# Minibinder mutations against a DUF3224 domain-containing protein

The target was a DUF3224 domain-containing protein from *Amycolatopsis magusensis*, possibly a single domain of it.

Target sequence: MKVLAGRFVLDLWEEDVYDEQEGIRLLRIRNKRTFEGDLQGTVKANRLQTRTPGGLVAYVGMERVRAEIEEGGCAFALRHSAVGDASIGSASIDVVPGSGTRELRGSRPAEVESPGPAE

Starting minibinder, the first reference: SIEATLKTSVRLKKSRGGPPPVDMTIDFTLPADDDTSPLEILLALLRAGQDAIDRAMISLAAAENEDEEDEVILAGSTTERFRFN

A model of the two together, with the target as the first chain:
Amino acid sequence: MKVLAGRFVLDLWEEDVYDEQEGIRLLRIRNKRTFEGDLQGTVKANRLQTRTPGGLVAYVGMERVRAEIEEGGCAFALRHSAVGDASIGSASIDVVPGSGTRELRGSRPAEVESPGPAE
Amino acid sequence: SIEATLKTSVRLKKSRGGPPPVDMTIDFTLPADDDTSPLEILLALLRAGQDAIDRAMISLAAAENEDEEDEVILAGSTTERFRFN
């Protein structure tokens, strides 16, 4: 058994309320997170979310994960949905089948991406 | 199975006239068996971290509904354990 430790930081949380009626808000949310330490990577996510005046929150979203695992990096997408309030909730977070990229060796040529600021 | 322990610190900087910025960090520890794959560990972290973010955002939304005065909601530290199969 081993213990992994690190830090998870919320880098960006942008909300755009694009519809509101009777206290019911529909939002687009863009967020970014970084994890570092024994595990390293980033997550970029977009959600569509509803907030109700009664305190219920519900959303769906897609997240791009880029992480350093084993002999290099990998990237994949997550499908995410949730609903709940202060007392109860449920969520589903799943890897999108077929979304994995980056060669760890010998399976496919490495994908060449446009240069990004994360270099 | 994987059990994650997260210690969450949230700091809010209130600014009247716009949505408050959120400054959140989560320190984590993840005990894992040597035969647990790195991907499983990463997914456990991501699930636990997302839950912590969602809980913090629900709290911020509730505070927004209560008072429009210039308030500072100071960060607290909580330790939570999550179990994944």

All structures and changes in binding described here were predicted, not measured.

## M24Q, L30E and Q50I

On the binder's second strand, Met24 and Leu30 made backbone hydrogen bonds with target Leu10 and Leu4, and Met24 also rested against Leu10. Gln50, on the binder's first helix, hydrogen-bonded to target Arg33 and lay against His80 and Ile93. The computed call on this mutant was strongly unfavorable, and the reference was kept. No reliable bound arrangement emerged. Making the strand more polar or removing the glutamine's hydrogen-bonding group could each have contributed.

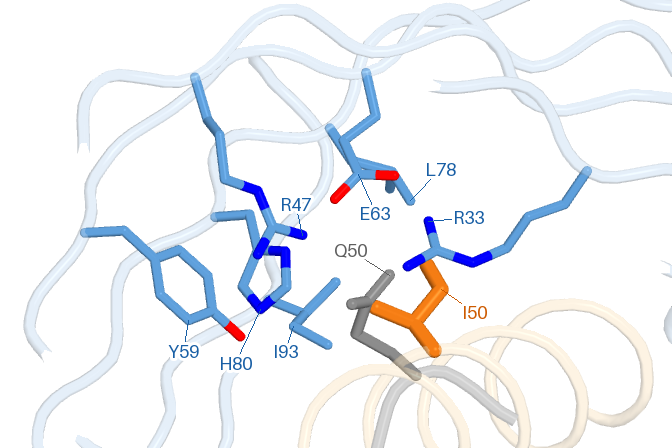
Q50I near target Arg33, His80 and Ile93, with the old side chain gray, the new one orange and target residues blue. These views use one predicted model apiece and draw its polar contacts as dashes; the text goes by what most predictions agree on, which may be fewer bonds.

## D33H, D34E and L46H

Binder loop residues Asp33 and Asp34 only grazed target Met1, while Leu46 on the helix sat against target Phe8, Phe35 and Val65. This combination was a predicted loss for binding and was dropped. Neither new loop residue held a steady contact. His46 hydrogen-bonded to target Arg33 and Glu63 and touched Leu78, while binder Met24 and Arg47 each lost an interaction. Trading hydrophobic packing for polar contacts was a plausible cost, though it was not isolated.

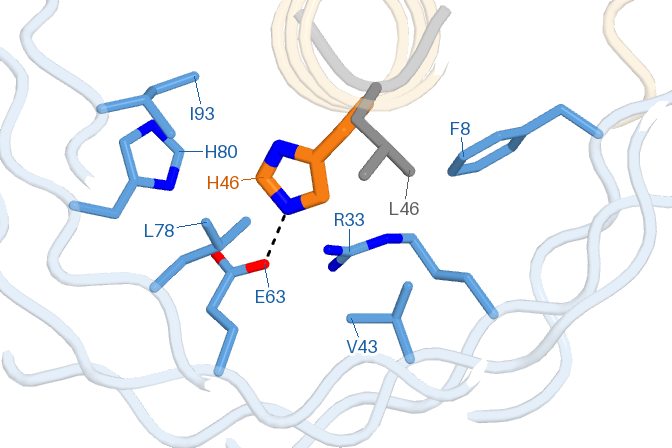
L46H among target Phe8, Arg33, Glu63 and Leu78.

## F28L, L30I and D54S

Binder Phe28 covered target Ala5, Gly6 and Arg7 and paired with the Gly6 backbone, and Leu30 paired with target Leu4. On the helix, Asp54 formed a salt bridge with target Arg47 and both hydrogen-bonded to and leaned on Tyr59. With these mutations, binding was expected to weaken, so the reference stood. The mutant could not be placed with confidence. It had given up an aromatic ring and a charge partner together, so no single cause could be assigned.

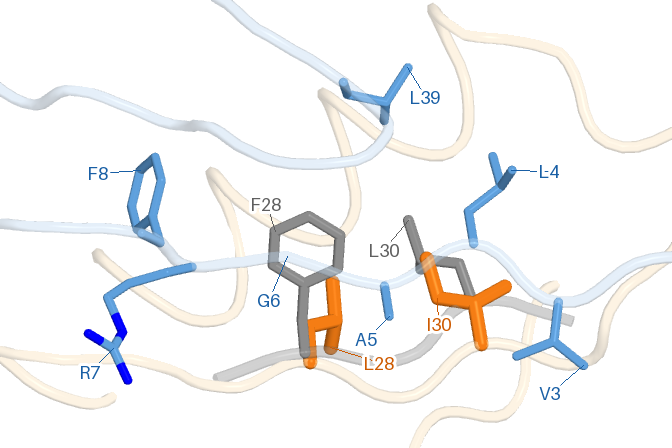
F28L and L30I near target Leu4, Gly6 and Arg7, with the mutant laid onto the reference's pose.

## L30Y

Binder Leu30 took part in the strand pairing through its backbone hydrogen bond with target Leu4. The predicted outcome for L30Y was a loss of affinity, and leucine stayed. Tyr30 merely brushed target Lys2 and Leu4, without the backbone bond. Binder Ile41 reached target Leu39, but binder Phe28 came off target Ala5 and binder Leu45 off target Phe35. Side-chain shape here probably mattered for seating the strand, even though the original bond came from the backbone.

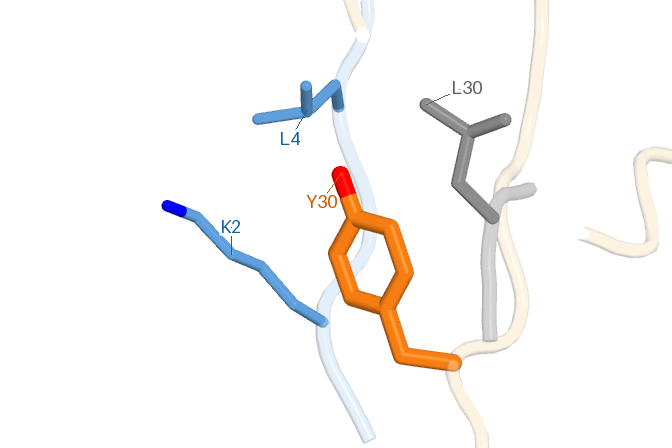
L30Y beside target Lys2 and Leu4, with the reference binder laid onto the mutant's pose.

## D54K

Binder Asp54 engaged target Arg47 and Tyr59 from the helix. D54K was evaluated for its effect on binding, and the prediction was unfavorable, so it was not kept. No dependable complex was obtained. Lysine would put a positive charge beside the target's arginine. Since the earlier mutant carrying serine also fared poorly, the likely requirement was for the carboxylate itself.

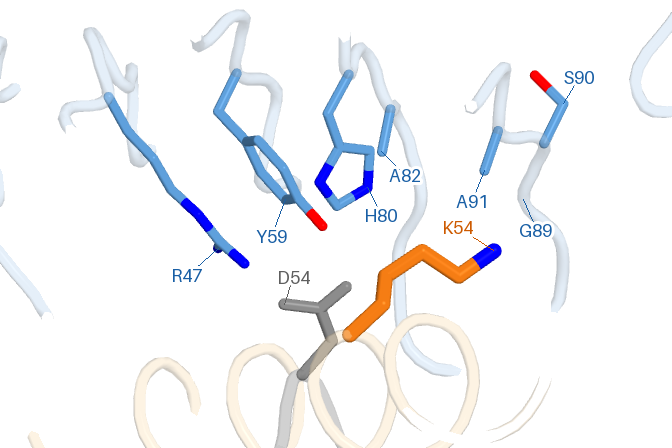
D54K near target Arg47, Tyr59 and His80.

## P31I

Pro31, late in the binder's strand, made only glancing contact with target Met1, Lys2 and Val3. P31I was a predicted gain for binding and became the reference. Ile31 settled against target Met1, and binder Asp34 now touched that residue and hydrogen-bonded to its backbone, although binder Arg47 lost its bond to the target Ile93 backbone. Isoleucine favors strands and has the backbone NH that proline lacks, so it may have presented this end of the binder better.

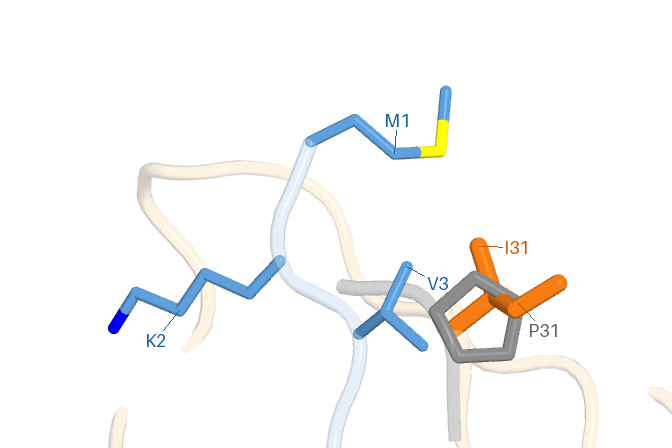
P31I beside target Met1, Lys2 and Val3.

## V22S

Binder Val22, earlier in the same strand, was only just within reach of target Leu10. With V22S applied, binding was expected to persist about unchanged, and the reference stayed. Ser22 was equally marginal, while binder Ile53 picked up contact with target Leu10. The position was probably too peripheral for this swap to matter.

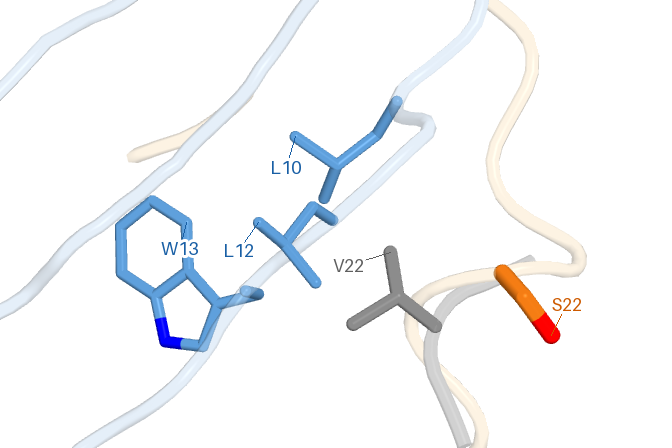
V22S near target Leu10, Leu12 and Trp13.

## D33E, L42Y and L46V

Binder Asp33 grazed target Lys2. On the helix, Leu42 lay against target Phe35 and Phe76, and Leu46 against Phe35 and Val65. The prediction was no appreciable change in affinity, and the mutations were not retained. Glu33 remained peripheral. Tyr42 met target Phe35, Leu39 and Ala67 and hydrogen-bonded to the Gln40 backbone, while Val46 touched Leu78. The larger residue may have offset the smaller one, with this hydrophobic region accepting another way of being filled.

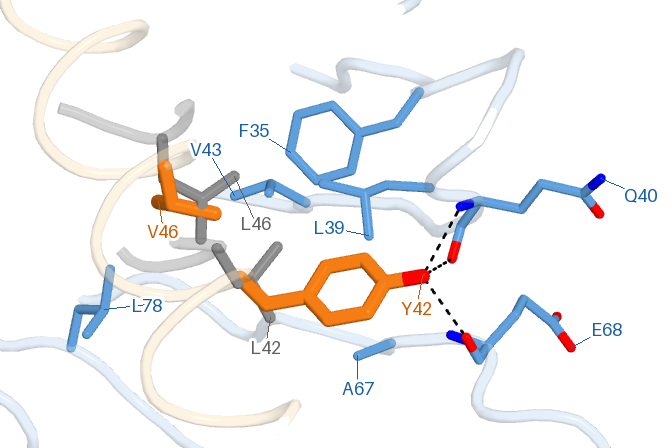
L42Y and L46V near target Phe35, Leu39, Gln40, Ala67 and Leu78.

## F28R, L30V and I41F

Binder Phe28 spanned target Ala5 to Arg7, Leu30 paired with target Leu4, and Ile41 on the helix rested on that same leucine. The computed call was strongly unfavorable, leaving the reference in place. No trustworthy binding mode was found. Arginine would bring a positive charge close to target Arg7, and the other mutations reshaped the surface around target Leu4, but these effects could not be separated.

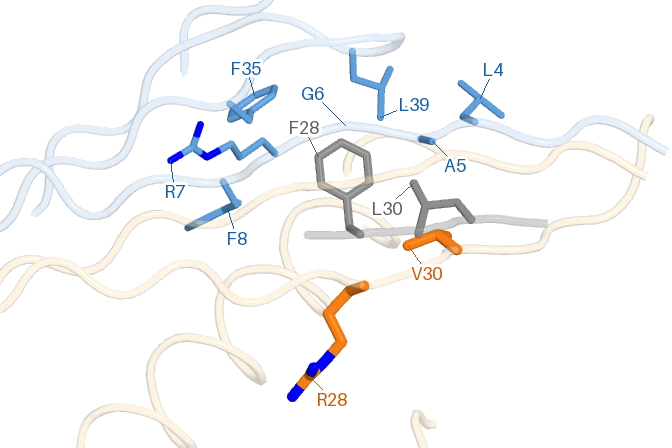
F28R and L30V near target Leu4, Gly6, Arg7 and Phe8, with the mutant laid onto the reference's pose.

## L39M

Binder Leu39, near the start of the helix, touched target Phe76. L39M was binding-neutral in the prediction and was not adopted. Methionine kept that contact, and binder Leu46 gained one with target Leu78. A hydrophobic side chain of similar size apparently did the same job.

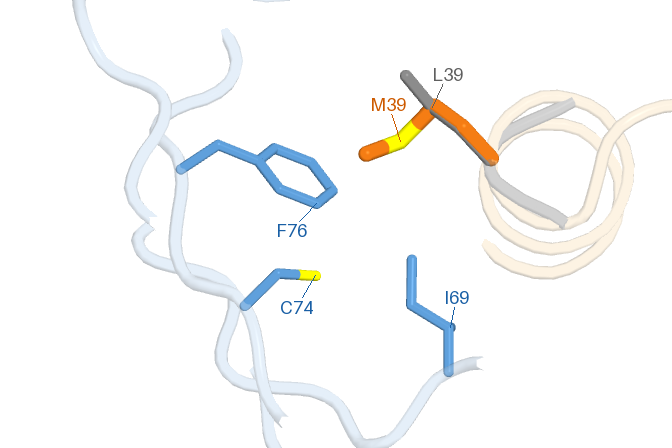
L39M near target Ile69, Cys74 and Phe76.

## D34Y

In the binder's loop, Asp34 lay against target Met1 and hydrogen-bonded to its backbone. With D34Y, binding was expected to stay about the same, so aspartate remained. Tyr34 only skimmed target Met1 and Lys2. Losing the hydrogen bond at so little predicted cost suggested that this loop contact contributed little.

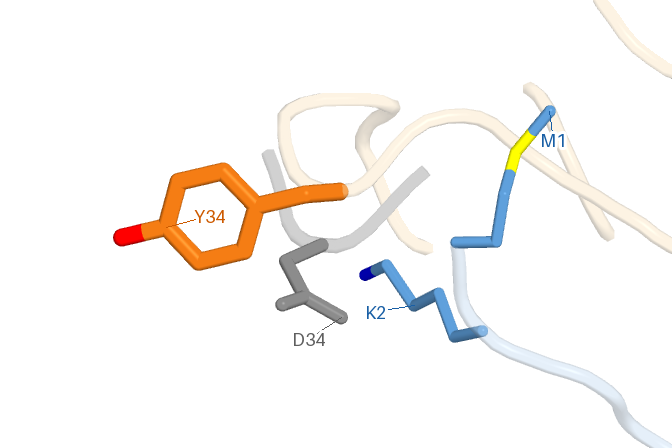
D34Y beside target Met1 and Lys2.

## I26D, D34W and L46M

Binder Ile26 met target Phe8 through both backbone pairing and packing, Asp34 engaged target Met1, and Leu46 touched target Phe35 and Val65. The predicted outcome was essentially unchanged affinity, and the reference was kept. Asp26 preserved the backbone bond but not the packing, and Trp34 made a backbone hydrogen bond to target Lys2. Met46 spread across target Phe35, Val43, Val65 and Leu78. Either its wider reach balanced a loss at position 26, or all these swaps were simply tolerated.

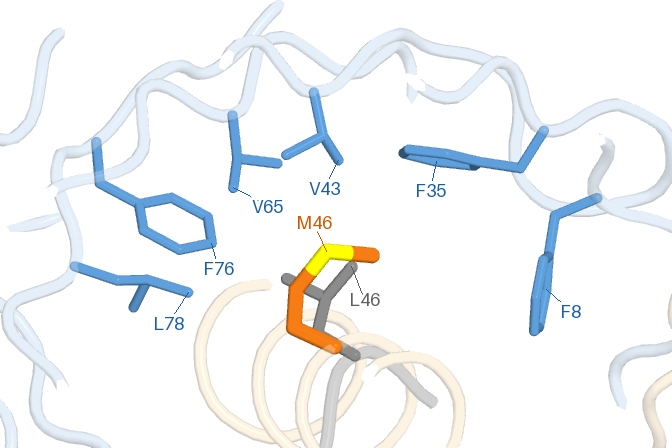
L46M among target Phe35, Val43, Val65 and Leu78.

## F28W

Binder Phe28 lay along target Ala5, Gly6 and Arg7, with its backbone paired to Gly6. F28W received a favorable computed call and became the reference. Trp28 kept those interactions, extended to target Leu4, Phe8 and Leu39, and hydrogen-bonded to the Arg7 backbone. Binder Arg47 also regained its bond to the target Ile93 backbone. Glycine's lack of a side chain probably left room for a broad ring, and the indole offered both more surface and a hydrogen-bond donor.

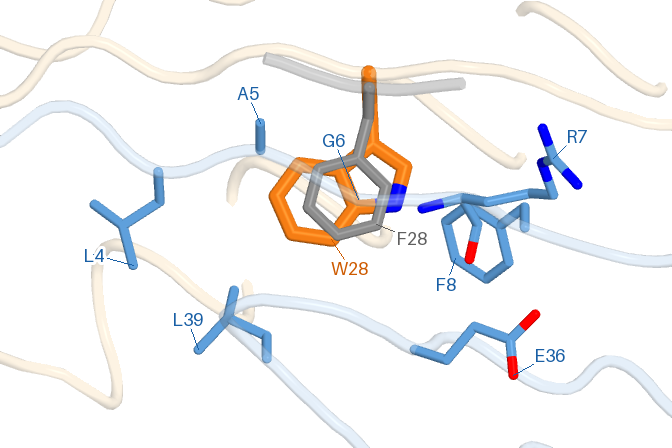
F28W with target Leu4, Gly6, Arg7, Phe8 and Leu39.

## L39F, R47E and G49S

Along the binder's helix, Leu39 touched target Phe76 and Gly49 hardly reached target Phe8. Binder Arg47 lay on target Ile93, hydrogen-bonded to its backbone and formed a salt bridge with Asp94. Together the mutations were predicted to be binding-neutral, and they were not carried forward. Phe39 added contact with target Val95, and Ser49 sat against Phe8. Glu47 kept the Ile93 packing but lost the polar interactions, which may have cancelled any benefit from the others.

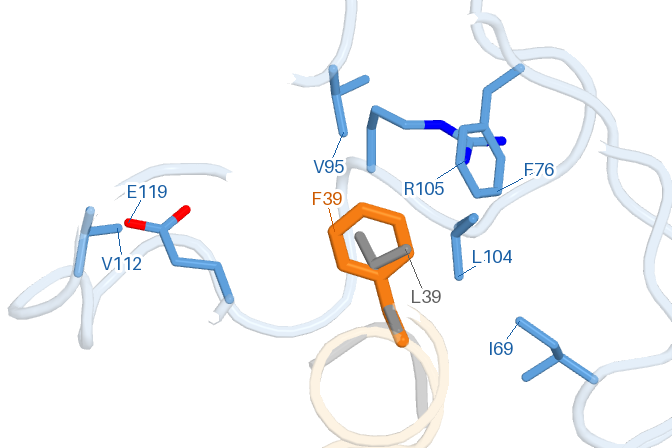
L39F near target Ile69, Phe76 and Val95.

## A32S, L42F and L45Q

Binder Ala32 paired with the backbone of target Lys2. Leu42 touched target Phe35 and Phe76, and Leu45, a helical turn along, touched target Phe8, Phe35 and Leu39. With these mutations, binding was expected to weaken sharply, and the reference stood. Ser32 kept the pairing, while Phe42 left target Phe76 for Leu39, Val65 and Ala67, still touching Phe35. Gln45 lost target Phe8, and binder Trp28 lost its bond to the target Arg7 backbone. A polar amide among hydrophobic residues was the likeliest problem, since an aromatic at 42 had been tolerated in another combination.

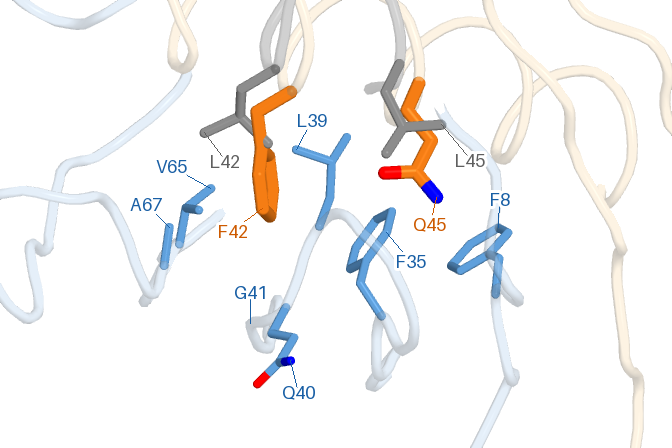
L42F and L45Q among target Phe8, Phe35, Leu39, Val65 and Ala67.

## L45I

Binder Leu45 fitted against target Phe8, Phe35 and Leu39. The prediction for L45I was a loss of affinity, so leucine was retained. Of those partners, Ile45 kept only Phe35. Binder Trp28 again lost its bond to the target Arg7 backbone, and binder Leu43 left target Phe76. Isoleucine is just as hydrophobic but branches closer to the backbone, so the site seemed to need leucine's shape as well as its nonpolar character.

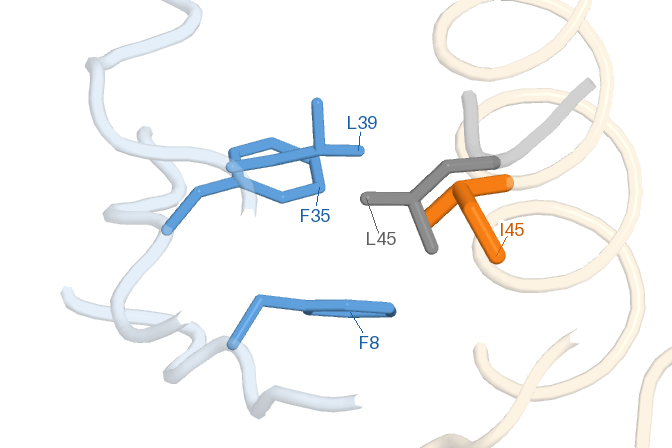
L45I against target Phe8, Phe35 and Leu39.

## I26S, L39F and G49S

Binder Ile26 paired with and rested on target Phe8, Leu39 touched target Phe76, and Gly49 scarcely met Phe8. The computed call was favorable, and this mutant became the reference. Ser26 kept both interactions with target Phe8, and Phe39 reached Phe76 and Val95. Ser49 lay against target Phe8 and Phe35 and hydrogen-bonded to Arg33. Binder Leu42 shifted from target Phe35 to Ile69, and binder Leu45 left target Phe8. Unlike the earlier mutant with L39F and G49S, this one kept binder Arg47 and carried I26S, so either difference, or both, could explain the better prediction.

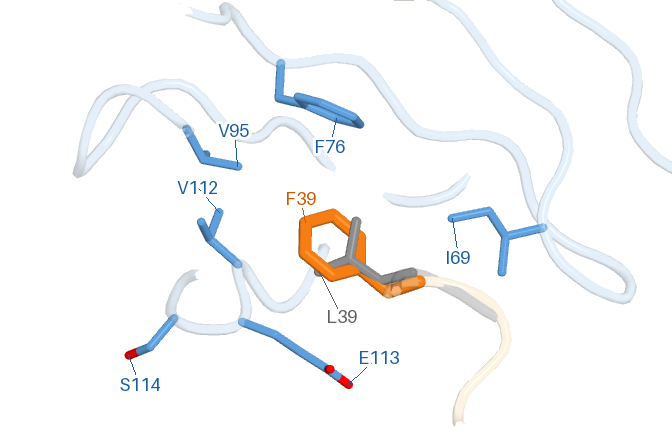
L39F near target Ile69, Phe76 and Val95.

## Overall best design

The best design carried I26S, F28W, P31I, L39F and G49S. Its predicted binding was far better than that of the starting design, and its interface was modelled with confidence.

Final sequence: SIEATLKTSVRLKKSRGGPPPVDMTSDWTLIADDDTSPFEILLALLRASQDAIDRAMISLAAAENEDEEDEVILAGSTTERFRFN

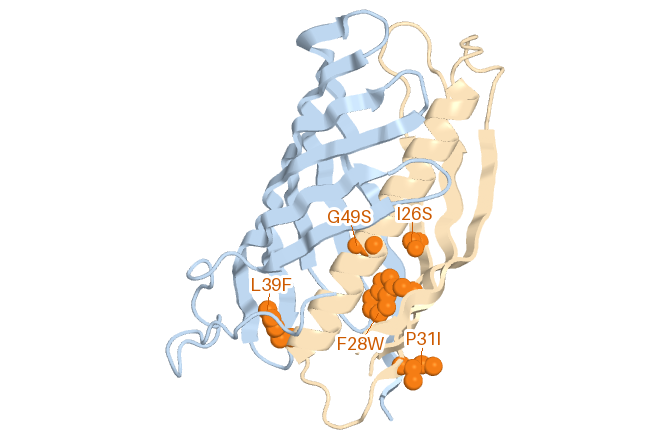
The final complex, with the target pale blue, the binder pale orange and side chains that differ from the start as orange spheres.

## What the target wants from a binder

The predictions favored a binder strand, from Met24 to Ala32, paired backbone to backbone with the target's Lys2 to Leu10 stretch. Tryptophan suited binder position 28, over target Gly6, and isoleucine was preferred to proline at 31. Leucine was best left at 30, as every mutant that replaced it was predicted to bind worse. Position 26 accepted small polar residues in combination, and 22 and 34 were forgiving.

On the binder's helix, the predictions favored hydrophobic side chains at 39, 42, 45 and 46, facing the target's Phe35, Val65 and Phe76 region. Position 45 was particular about leucine, whereas 39, 42 and 46 allowed some variation in size. Further along, the best design used binder Ser49 and Gln50 against target Arg33, binder Arg47 against the target Ile93 backbone, and binder Asp54 against target Arg47 and Tyr59. Binder Ile53 and Met57 covered target Trp13.

The clearest changes to avoid, each predicted to hurt on its own, were tyrosine at binder position 30, isoleucine at 45 and lysine at 54. Polar residues at 45 or 46 and the loss of the aromatic ring at 28 were also disfavored, though only in combination with other mutations.